The target was a bacterial tRNA nucleotidyltransferase.

Target sequence: MTGYTRTSRAADALRAVKITPHFLPHADGSVLIECGNTKVICTASIDESVPPFLRGKGQGWVTAEYGMLPASTATRMRREAAAGKQGGRTQEIQRLIGRSLRAAVDMAKLGERQILIDCDVIQADGGTRTASISGAYVALALAMKNCFRTVGLPKTR

Starting minibinder sequence: ETLIFEAEDPAEGELIALDYAFDEFGVSAERKRLIMALLAPLFAEEGVNVSADDDGRVVTRLKTPDDDDN

Computed backbone of the complex, before any changes:
């Protein structure tokens, strides 16, 4: 869908954003986010190591990867892994996801570990990037709750 | 259990879900403003102008044709 134009008072129907937590049991945090017909799986996985530039600094890290299933669009997309490279749009959005998530997390409180975010679009019907960011934030929040239970960190408020 | 966020359009529902996550992280008003500034161009591409007020509350407005002249 191109461009959304509605007055603030033209509310003929409410639309739901549905988030199903714990959608992938292997992930430390996971959701399926549904925004209309757009569906994205967002996961957060905790790795107890950090990138080399952070070793010994008492800080964590967060990164993100983004992709779309070949059948997520009306016309099948080629799988980027089979092509051997990511497109510029994919790289741009995953950097934005990573930057925005890092702005929400206290890396010193996270400690020397990193959180790997994966956003996978399974059905695209517009708004895939905003759905991915929103789902990623919830998946990260779920993973952080599990981290506190697992490693005894205090809950945030 | 499933979380459902109802709004007039899906971008607003997504922002409510973001705010839910911000509360779980205990994100300060200053950090919310920074995050919303980072995300504003992306949401604008989906037809929703977003910002955060001085208290970090997310403020949304559906784009109108006049907004496209900016």
């Amino acid at each position: 869908m191109t461009g959304y134009t509605r007055t603030s008072r033209a509310a003929d129907a409410l639309r739901a954003v549905k988030i199903t937590p714990h959608f992938l049991p292997h992930a430390d945090g996971s959701v399926l986010i549904e925004c209309g017909n757009t569906k994205v799986i967002c996961t957060a996985s905790i790795d107890e190591s950090v990138p080399p530039f952070l070793r010994g600094k008492g800080q964590g890290w967060v990164t993100a990867e983004y992709g779309m299933l070949p059948a997520s669009t009306a016309t099948r997309m080629r799988r980027e892994a089979a092509a051997g490279k990511q497109g510029g749009r994919t790289q741009e959005i995953q950097r934005l996801i990573g930057r925005s998530l890092r702005a929400a997390v206290d890396m010193a409180k996270l400690g020397e570990r990193q959180i790997l975010i994966d956003c996978d679009v399974i059905q695209a019907d517009g708004g895939t990037r905003t759905a991915s960011i929103s789902g990623a934030y919830v998946a990260l929040a779920l993973a952080m709750k599990n981290c506190f239970r697992t490693v005894g960190l205090p809950k945030t408020r | 259990e499933t979380l459902i966020f109802e709004a007039e359009d899906p971008a607003e529902g997504e922002l409510i879900a973001l705010d839910y996550a911000f509360d779980e992280f205990g994100v300060s008003a200053e950090r919310k403003r920074l995050i919303m500034a980072l995300l504003a161009p992306l949401f604008a591409e989906e037809g929703v102008n977003v910002s955060a007020d001085d208290d970090g509350r997310v403020v949304t407005r559906l784009k109108t044709p006049d907004d496209d002249d900016n």

All structures and binding effects described here were predicted by computation, and measurements in the laboratory could tell a different story.

The first variant carried E6A, in the binder's first strand, and predicted affinity was essentially unchanged. E6 had rested against target A16, whereas alanine only grazed target R15 and A16. The glutamate side chain therefore seemed to contribute little, and the starting design remained the parent sequence.

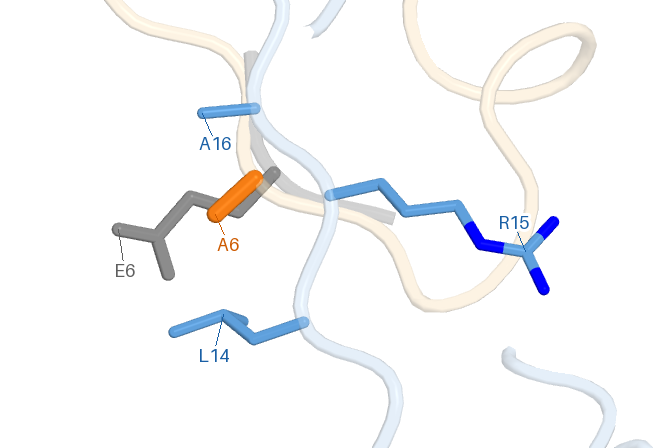
E6A beside target L14, R15 and A16, with the old side chain in gray, the new one in orange and target residues in blue. Dashes in these pictures mark polar contacts in a single prediction; the text counts only contacts that most of the models share.

T2Y, near the binder's N-terminus, was combined with E46F in its second helix, and the pair left predicted binding about where it was. Y2 lay against target K18, as threonine had. F46 kept the contact with target G127 and also reached G126 and T130. Elsewhere, binder I4 met target K18, while binder E14 lost its packing against target S134. The added aromatic surface brought no net benefit, and neither substitution was kept.

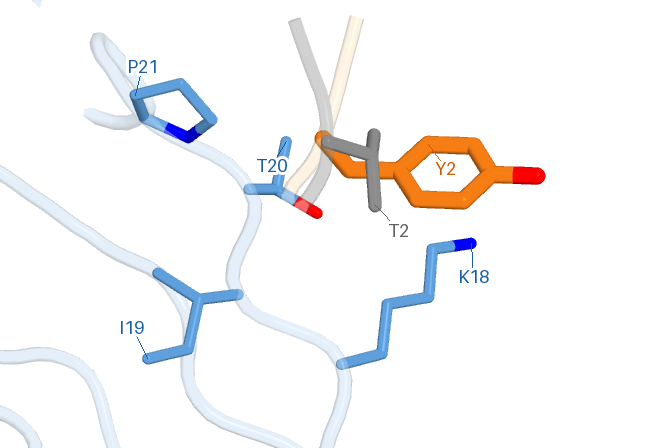
T2Y alongside target K18, I19, T20 and P21.

With F22Y in the first helix and R31F in the second, predicted affinity fell sharply. In the parent sequence, F22 leaned on target Y137 and R31 donated a hydrogen bond to the backbone of target A103. The variant could not be placed reliably on the target, so there were no new contacts to interpret. Phenylalanine cannot make arginine's hydrogen bond, but this comparison could not assign the loss to either substitution. Both were dropped.

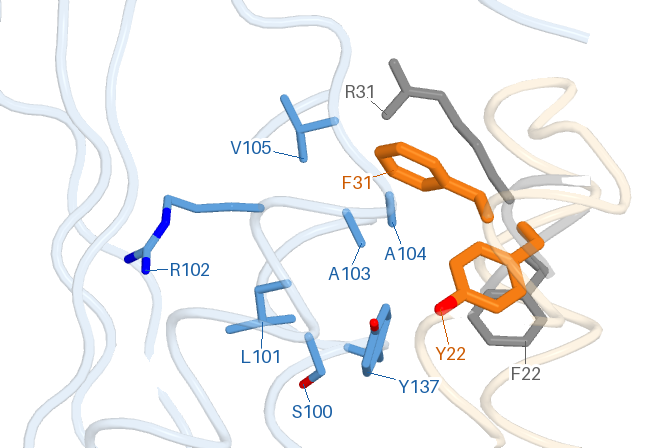
R31F and F22Y, with the variant overlaid on the parent sequence's pose, near target S100 through V105 and Y137.

D9T, in the loop leading into the first helix, was predicted to strengthen binding greatly. Aspartate had made no persistent contact with the target, and threonine only brushed target R15, while binder I4 gained a contact with target K18. These small changes did not account for so large an effect. Removing a charge or adding a β-branched side chain may have suited the junction of strand and helix. The variant became the parent sequence.

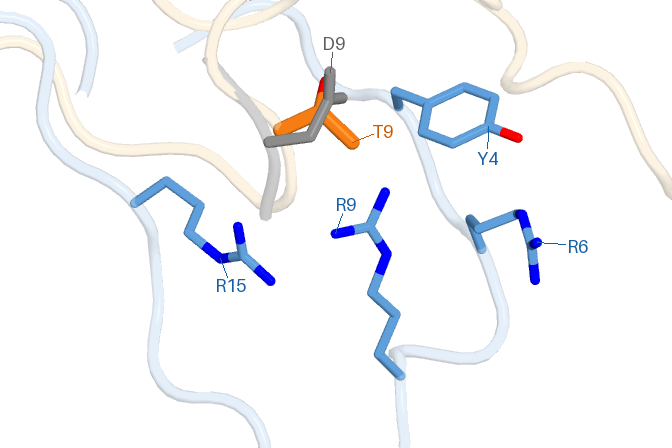
D9T with target Y4, R6, R9 and R15.

Predicted affinity rose with L18I, in the first helix. Leucine had contacted target Y137, and isoleucine reached both Y137 and S134 on the same target helix. Binder E14 also gained a contact with target V17, although binder I35 lost one with target Y137. Isoleucine is similarly hydrophobic but branches closer to the backbone, which plausibly gave a better fit between the helices. L18I was carried forward.

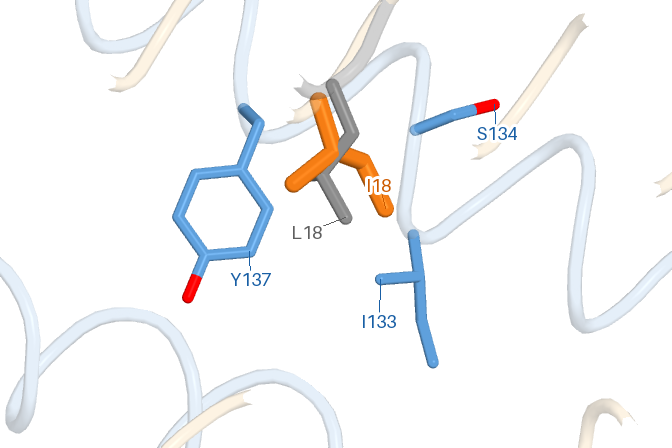
L18I facing target I133, S134 and Y137.

E14N, a turn earlier in that helix, made no appreciable difference to predicted affinity. Glutamate had touched target V17, C35, T130, A131 and S134, with hydrogen bonds to T130 and the backbone of A131. The shorter asparagine contacted only target S134, to which it hydrogen-bonded. That bond, or the lower cost of burying a neutral group, may have offset the lost interactions. The parent sequence kept E14.

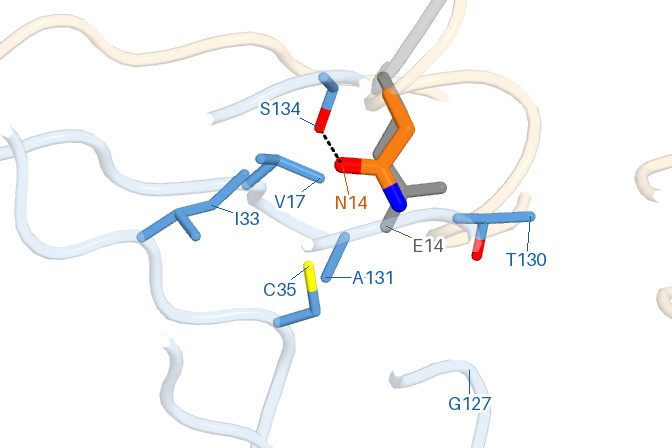
E14N among target V17, C35, T130, A131 and S134.

The next variant paired F25L, at the end of the first helix, with K32R in the second, and it was predicted to strengthen binding. F25 had lain against target A104, Y137, L140 and A141. Leucine kept target L140 and A141, gave up A104 and Y137, and added M144. Neither lysine nor arginine at binder position 32 engaged the target consistently. A flexible aliphatic side chain may have suited this nonpolar patch, but the substitutions were not tested separately, so neither could take the credit. Both entered the parent sequence.

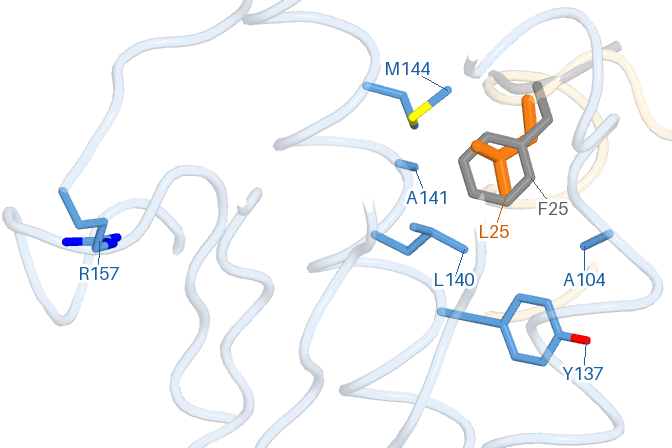
F25L near target A104, Y137, L140, A141 and M144.

With E1Q, at the binder's N-terminus, predicted affinity held level. Glutamate had skimmed target P21, and glutamine made similarly faint contacts with target T2, G3, I19 and P21. Such glancing contacts from a probably mobile chain end appeared to be worth little, and the substitution was not retained.

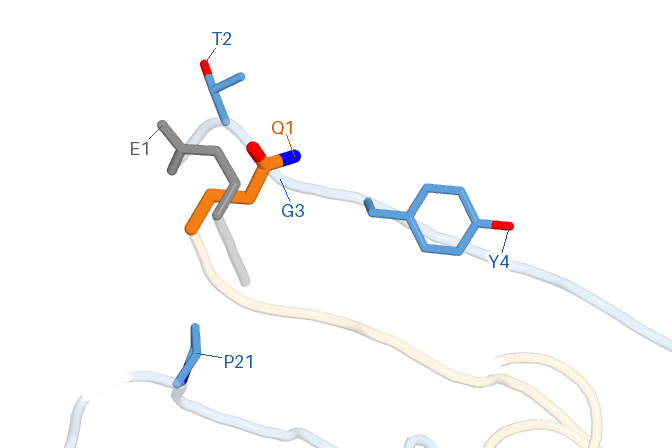
E1Q next to target T2, G3, Y4 and P21.

E6Y, in the first strand, was predicted neither to strengthen nor to weaken binding. Tyrosine lay against target L14 and A16, just as glutamate did in the parent sequence, while side-chain contacts were lost between binder L3 and target I19 and between binder I4 and target K18. Together with E6A, this suggested a position that accepted small, acidic and aromatic residues alike. E6 stayed.

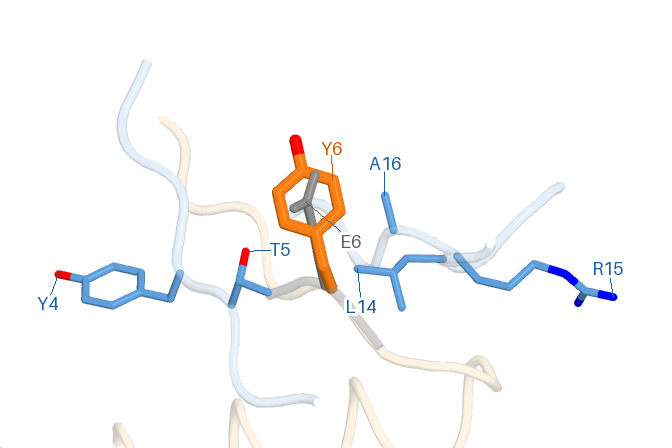
E6Y beside target Y4, T5, L14, R15 and A16.

At the neighboring strand position, A7M lowered predicted affinity. Methionine preserved the main-chain hydrogen bond to target R15, but binder L3 and F5 lost their packing against target I19, and binder Y20 lost its contact with target V138. Accommodating the longer side chain may have shifted the binder enough to loosen these more distant contacts. The parent sequence retained alanine.

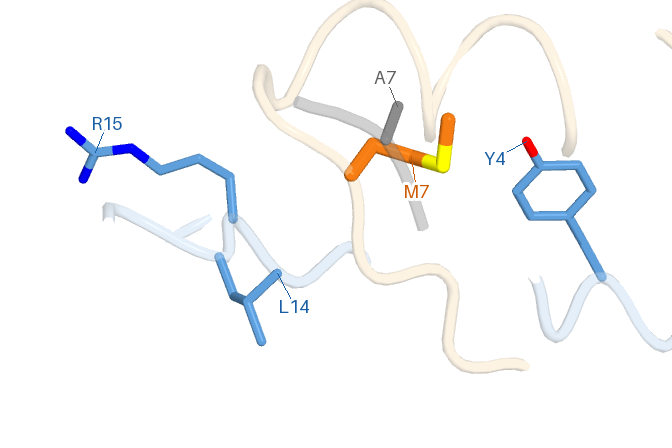
A7M near target Y4, L14 and R15.

Predicted binding hardly changed with R31A, in the second helix. Arginine had hydrogen-bonded to the backbone of target A103 and V105, whereas alanine scarcely reached A103. Those bonds appeared dispensable, so the loss of hydrogen bonding alone was an unlikely explanation for the sharp fall with F22Y and R31F. R31A was not adopted.

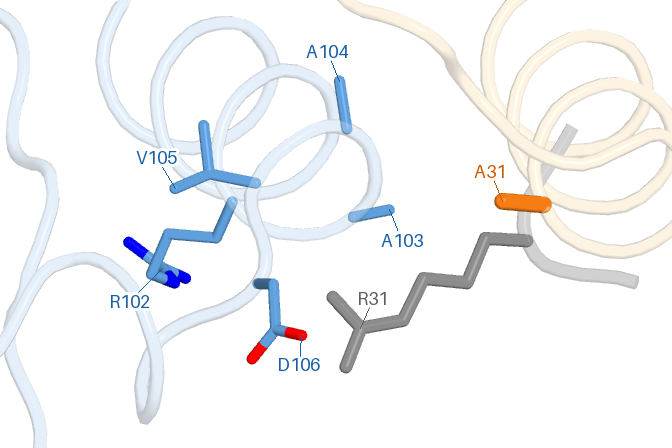
R31A opposite target R102, A103, A104, V105 and D106.

L15A, in the first helix, raised predicted affinity. Neither leucine nor alanine made a lasting contact with the target, so the effect was presumably indirect. Binder L25 gained a contact with target Y137, and binder E14 lost its hydrogen bond to the backbone of target A131. Alanine favors helices, and its small size may have let this one settle differently, but the contacts gave no clear explanation. The substitution joined the parent sequence.

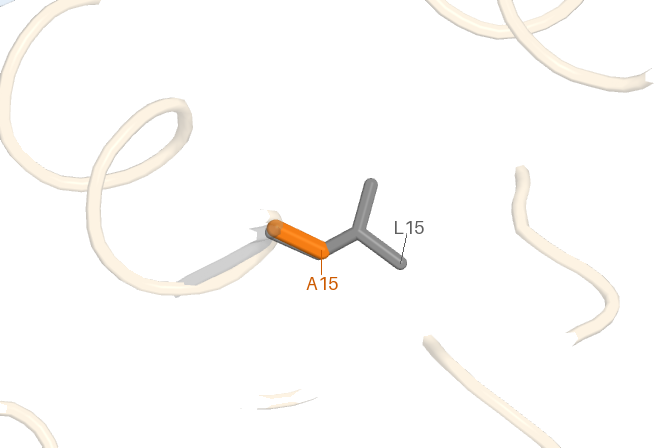
L15A in the binder, with no target residue near enough to be shown.

A7W, in the first strand, was predicted to weaken binding. The main-chain hydrogen bond to target R15 again survived, but binder I4 parted from target K18 and binder L25 from target Y137. As with methionine, a large side chain added no contact of its own and coincided with losses elsewhere, which pointed to limited room at this end of the strand. The variant was set aside.

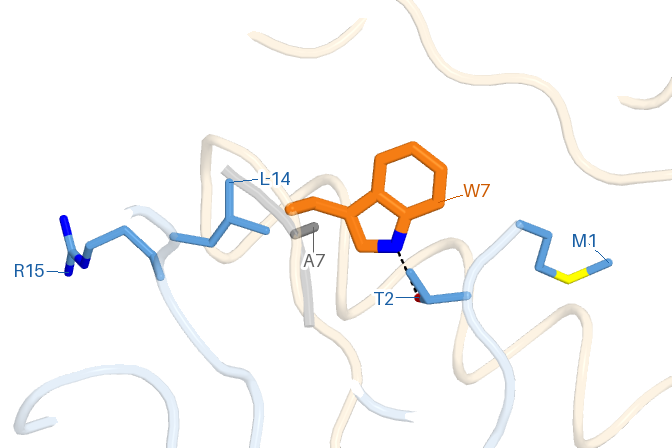
A7W with target M1, T2, L14 and R15.

A7S, at the same position, left predicted affinity much as it was. Serine kept the backbone pairing with target R15, and the only contact lost was that of binder I4 with target K18. Since a small polar residue was tolerated where methionine and tryptophan were not, size seemed to matter more here than polarity. A7 remained in the parent sequence.

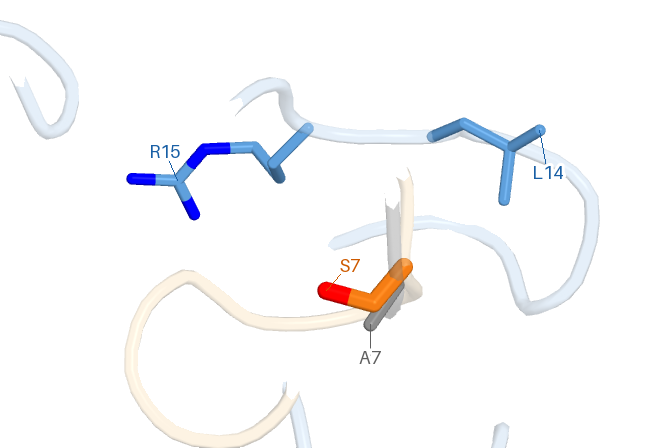
A7S beside target L14 and R15.

In the second helix, L42Q had no clear effect on predicted affinity. Leucine had nestled among target I93, L96, R129, T130 and I133. Glutamine retained the contact with target L96 and hydrogen-bonded to R129. Binder E45 lost its salt bridge to that arginine and binder L39 lost contact with target L96, while binder P10 gained one with target C35. The new polar interaction may have compensated for the reduced hydrophobic packing, but it offered no advantage, and L42 was kept.

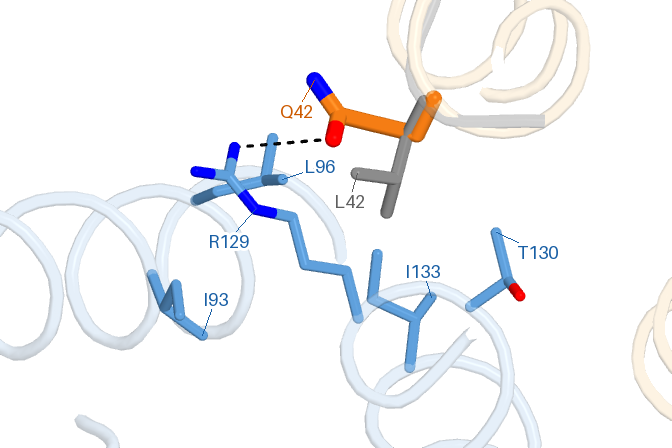
L42Q among target I93, L96, R129, T130 and I133.

F22Y on its own, in the first helix, was predicted to bind about as well as the parent sequence. Either ring rested against target Y137, and the hydroxyl added no new interaction, so the substitution was not carried forward. This result directed suspicion for the earlier double variant toward R31F or the combination. Given that alanine was tolerated at binder position 31, a rigid aromatic ring may have fitted poorly there, although R31F was never tested alone and the parent sequence had since changed.

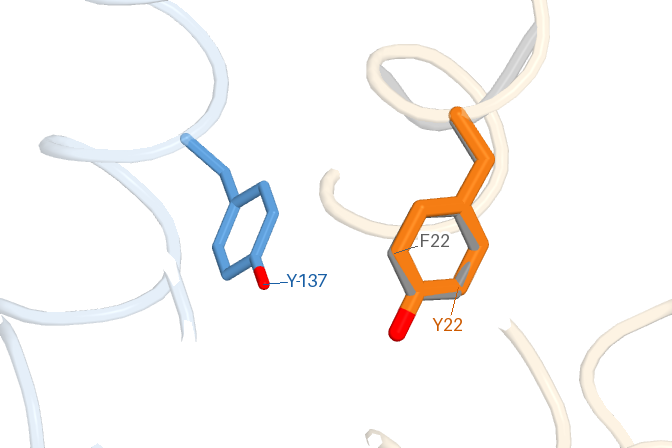
F22Y against target Y137.

Predicted affinity stayed about the same with E14Y, in the first helix. Tyrosine kept glutamate's contacts with target C35, T130, A131 and S134 and extended to V17 and I33. The hydrogen bond to target T130 disappeared, and one formed from the binder backbone to target S134. Binder P10 also met target C35, while binder I4 lost target K18. With glutamate, asparagine and tyrosine all faring similarly, broader contact at this site did not appear to be an advantage in itself. The parent sequence was unchanged.

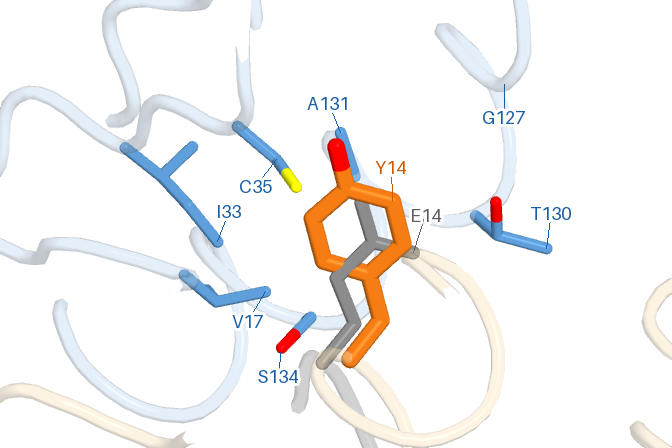
E14Y surrounded by target V17, I33, C35, T130, A131 and S134.

L42W and F43T, adjacent in the second helix, together were predicted to weaken binding severely. Tryptophan kept leucine's contacts with target I93, L96, R129 and I133, adding I97 and losing T130. Threonine still touched target T130, as phenylalanine had. Further away, binder A7 lost its main-chain hydrogen bond to target R15, and binder I4 lost target K18. Binder E14 exchanged packing against target A131 for a hydrogen bond to its backbone, and binder F5 and R31 gained packing against target V17 and A103, respectively. Such widespread changes suggested that redistributing bulk on this helix had shifted the binder and strained the strand pairing. The two substitutions could not be judged separately, and neither was kept.

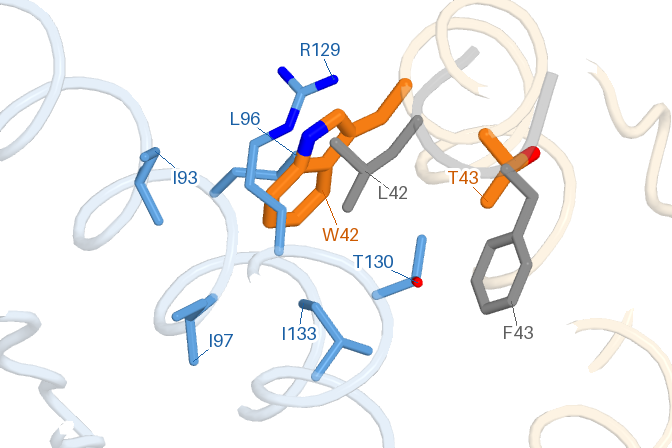
L42W and F43T facing target I93, L96, I97, R129, T130 and I133.

The best design in the series carried D9T, L15A, L18I, F25L and K32R. Its predicted affinity was far above that of the starting design, and its interface was modelled with confidence.

Final sequence: ETLIFEAETPAEGEAIAIDYAFDELGVSAERRRLIMALLAPLFAEEGVNVSADDDGRVVTRLKTPDDDDN

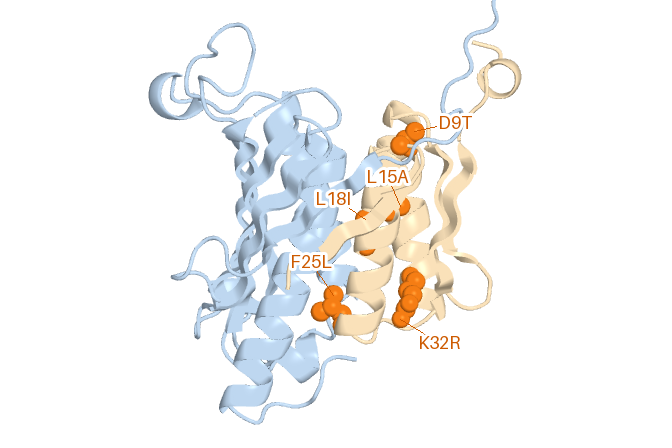
The whole final complex, with the target in pale blue, the binder in pale orange and the side chains that differ from the starting design as orange spheres.

Overall, the predictions favored a binder that paired a strand with the target and laid two helices against the adjoining surface. The backbones of binder L3, F5 and A7 hydrogen-bonded to those of target I19, V17 and R15. Binder position 7 called for a small side chain, alanine or serine, whereas positions 1 and 6 tolerated the substitutions tried. In the following loop, threonine was strongly preferred to aspartate at position 9, and in the first helix alanine was preferred to leucine at position 15, although neither had much direct contact with the target.

The helices met the target mainly through hydrophobic side chains. Binder I18, Y20, A21, F22 and L25 covered the target helix from S134 to M144, with isoleucine favored at position 18 and leucine at position 25 favored in company with R32. Binder I35, L38, L39, L42 and F43 covered the target surface formed by I93 to A104 and R129 to I133. Individual polar side-chain contacts seemed more negotiable: binder position 14 accepted asparagine or tyrosine, position 31 accepted alanine, and position 42 accepted glutamine despite the loss of the E45 salt bridge. The predictions argued against bulky residues at position 7, against R31F together with F22Y, and against L42W together with F43T. They favored compact, mostly aliphatic side chains that fitted the target's helices while leaving the strand pairing intact.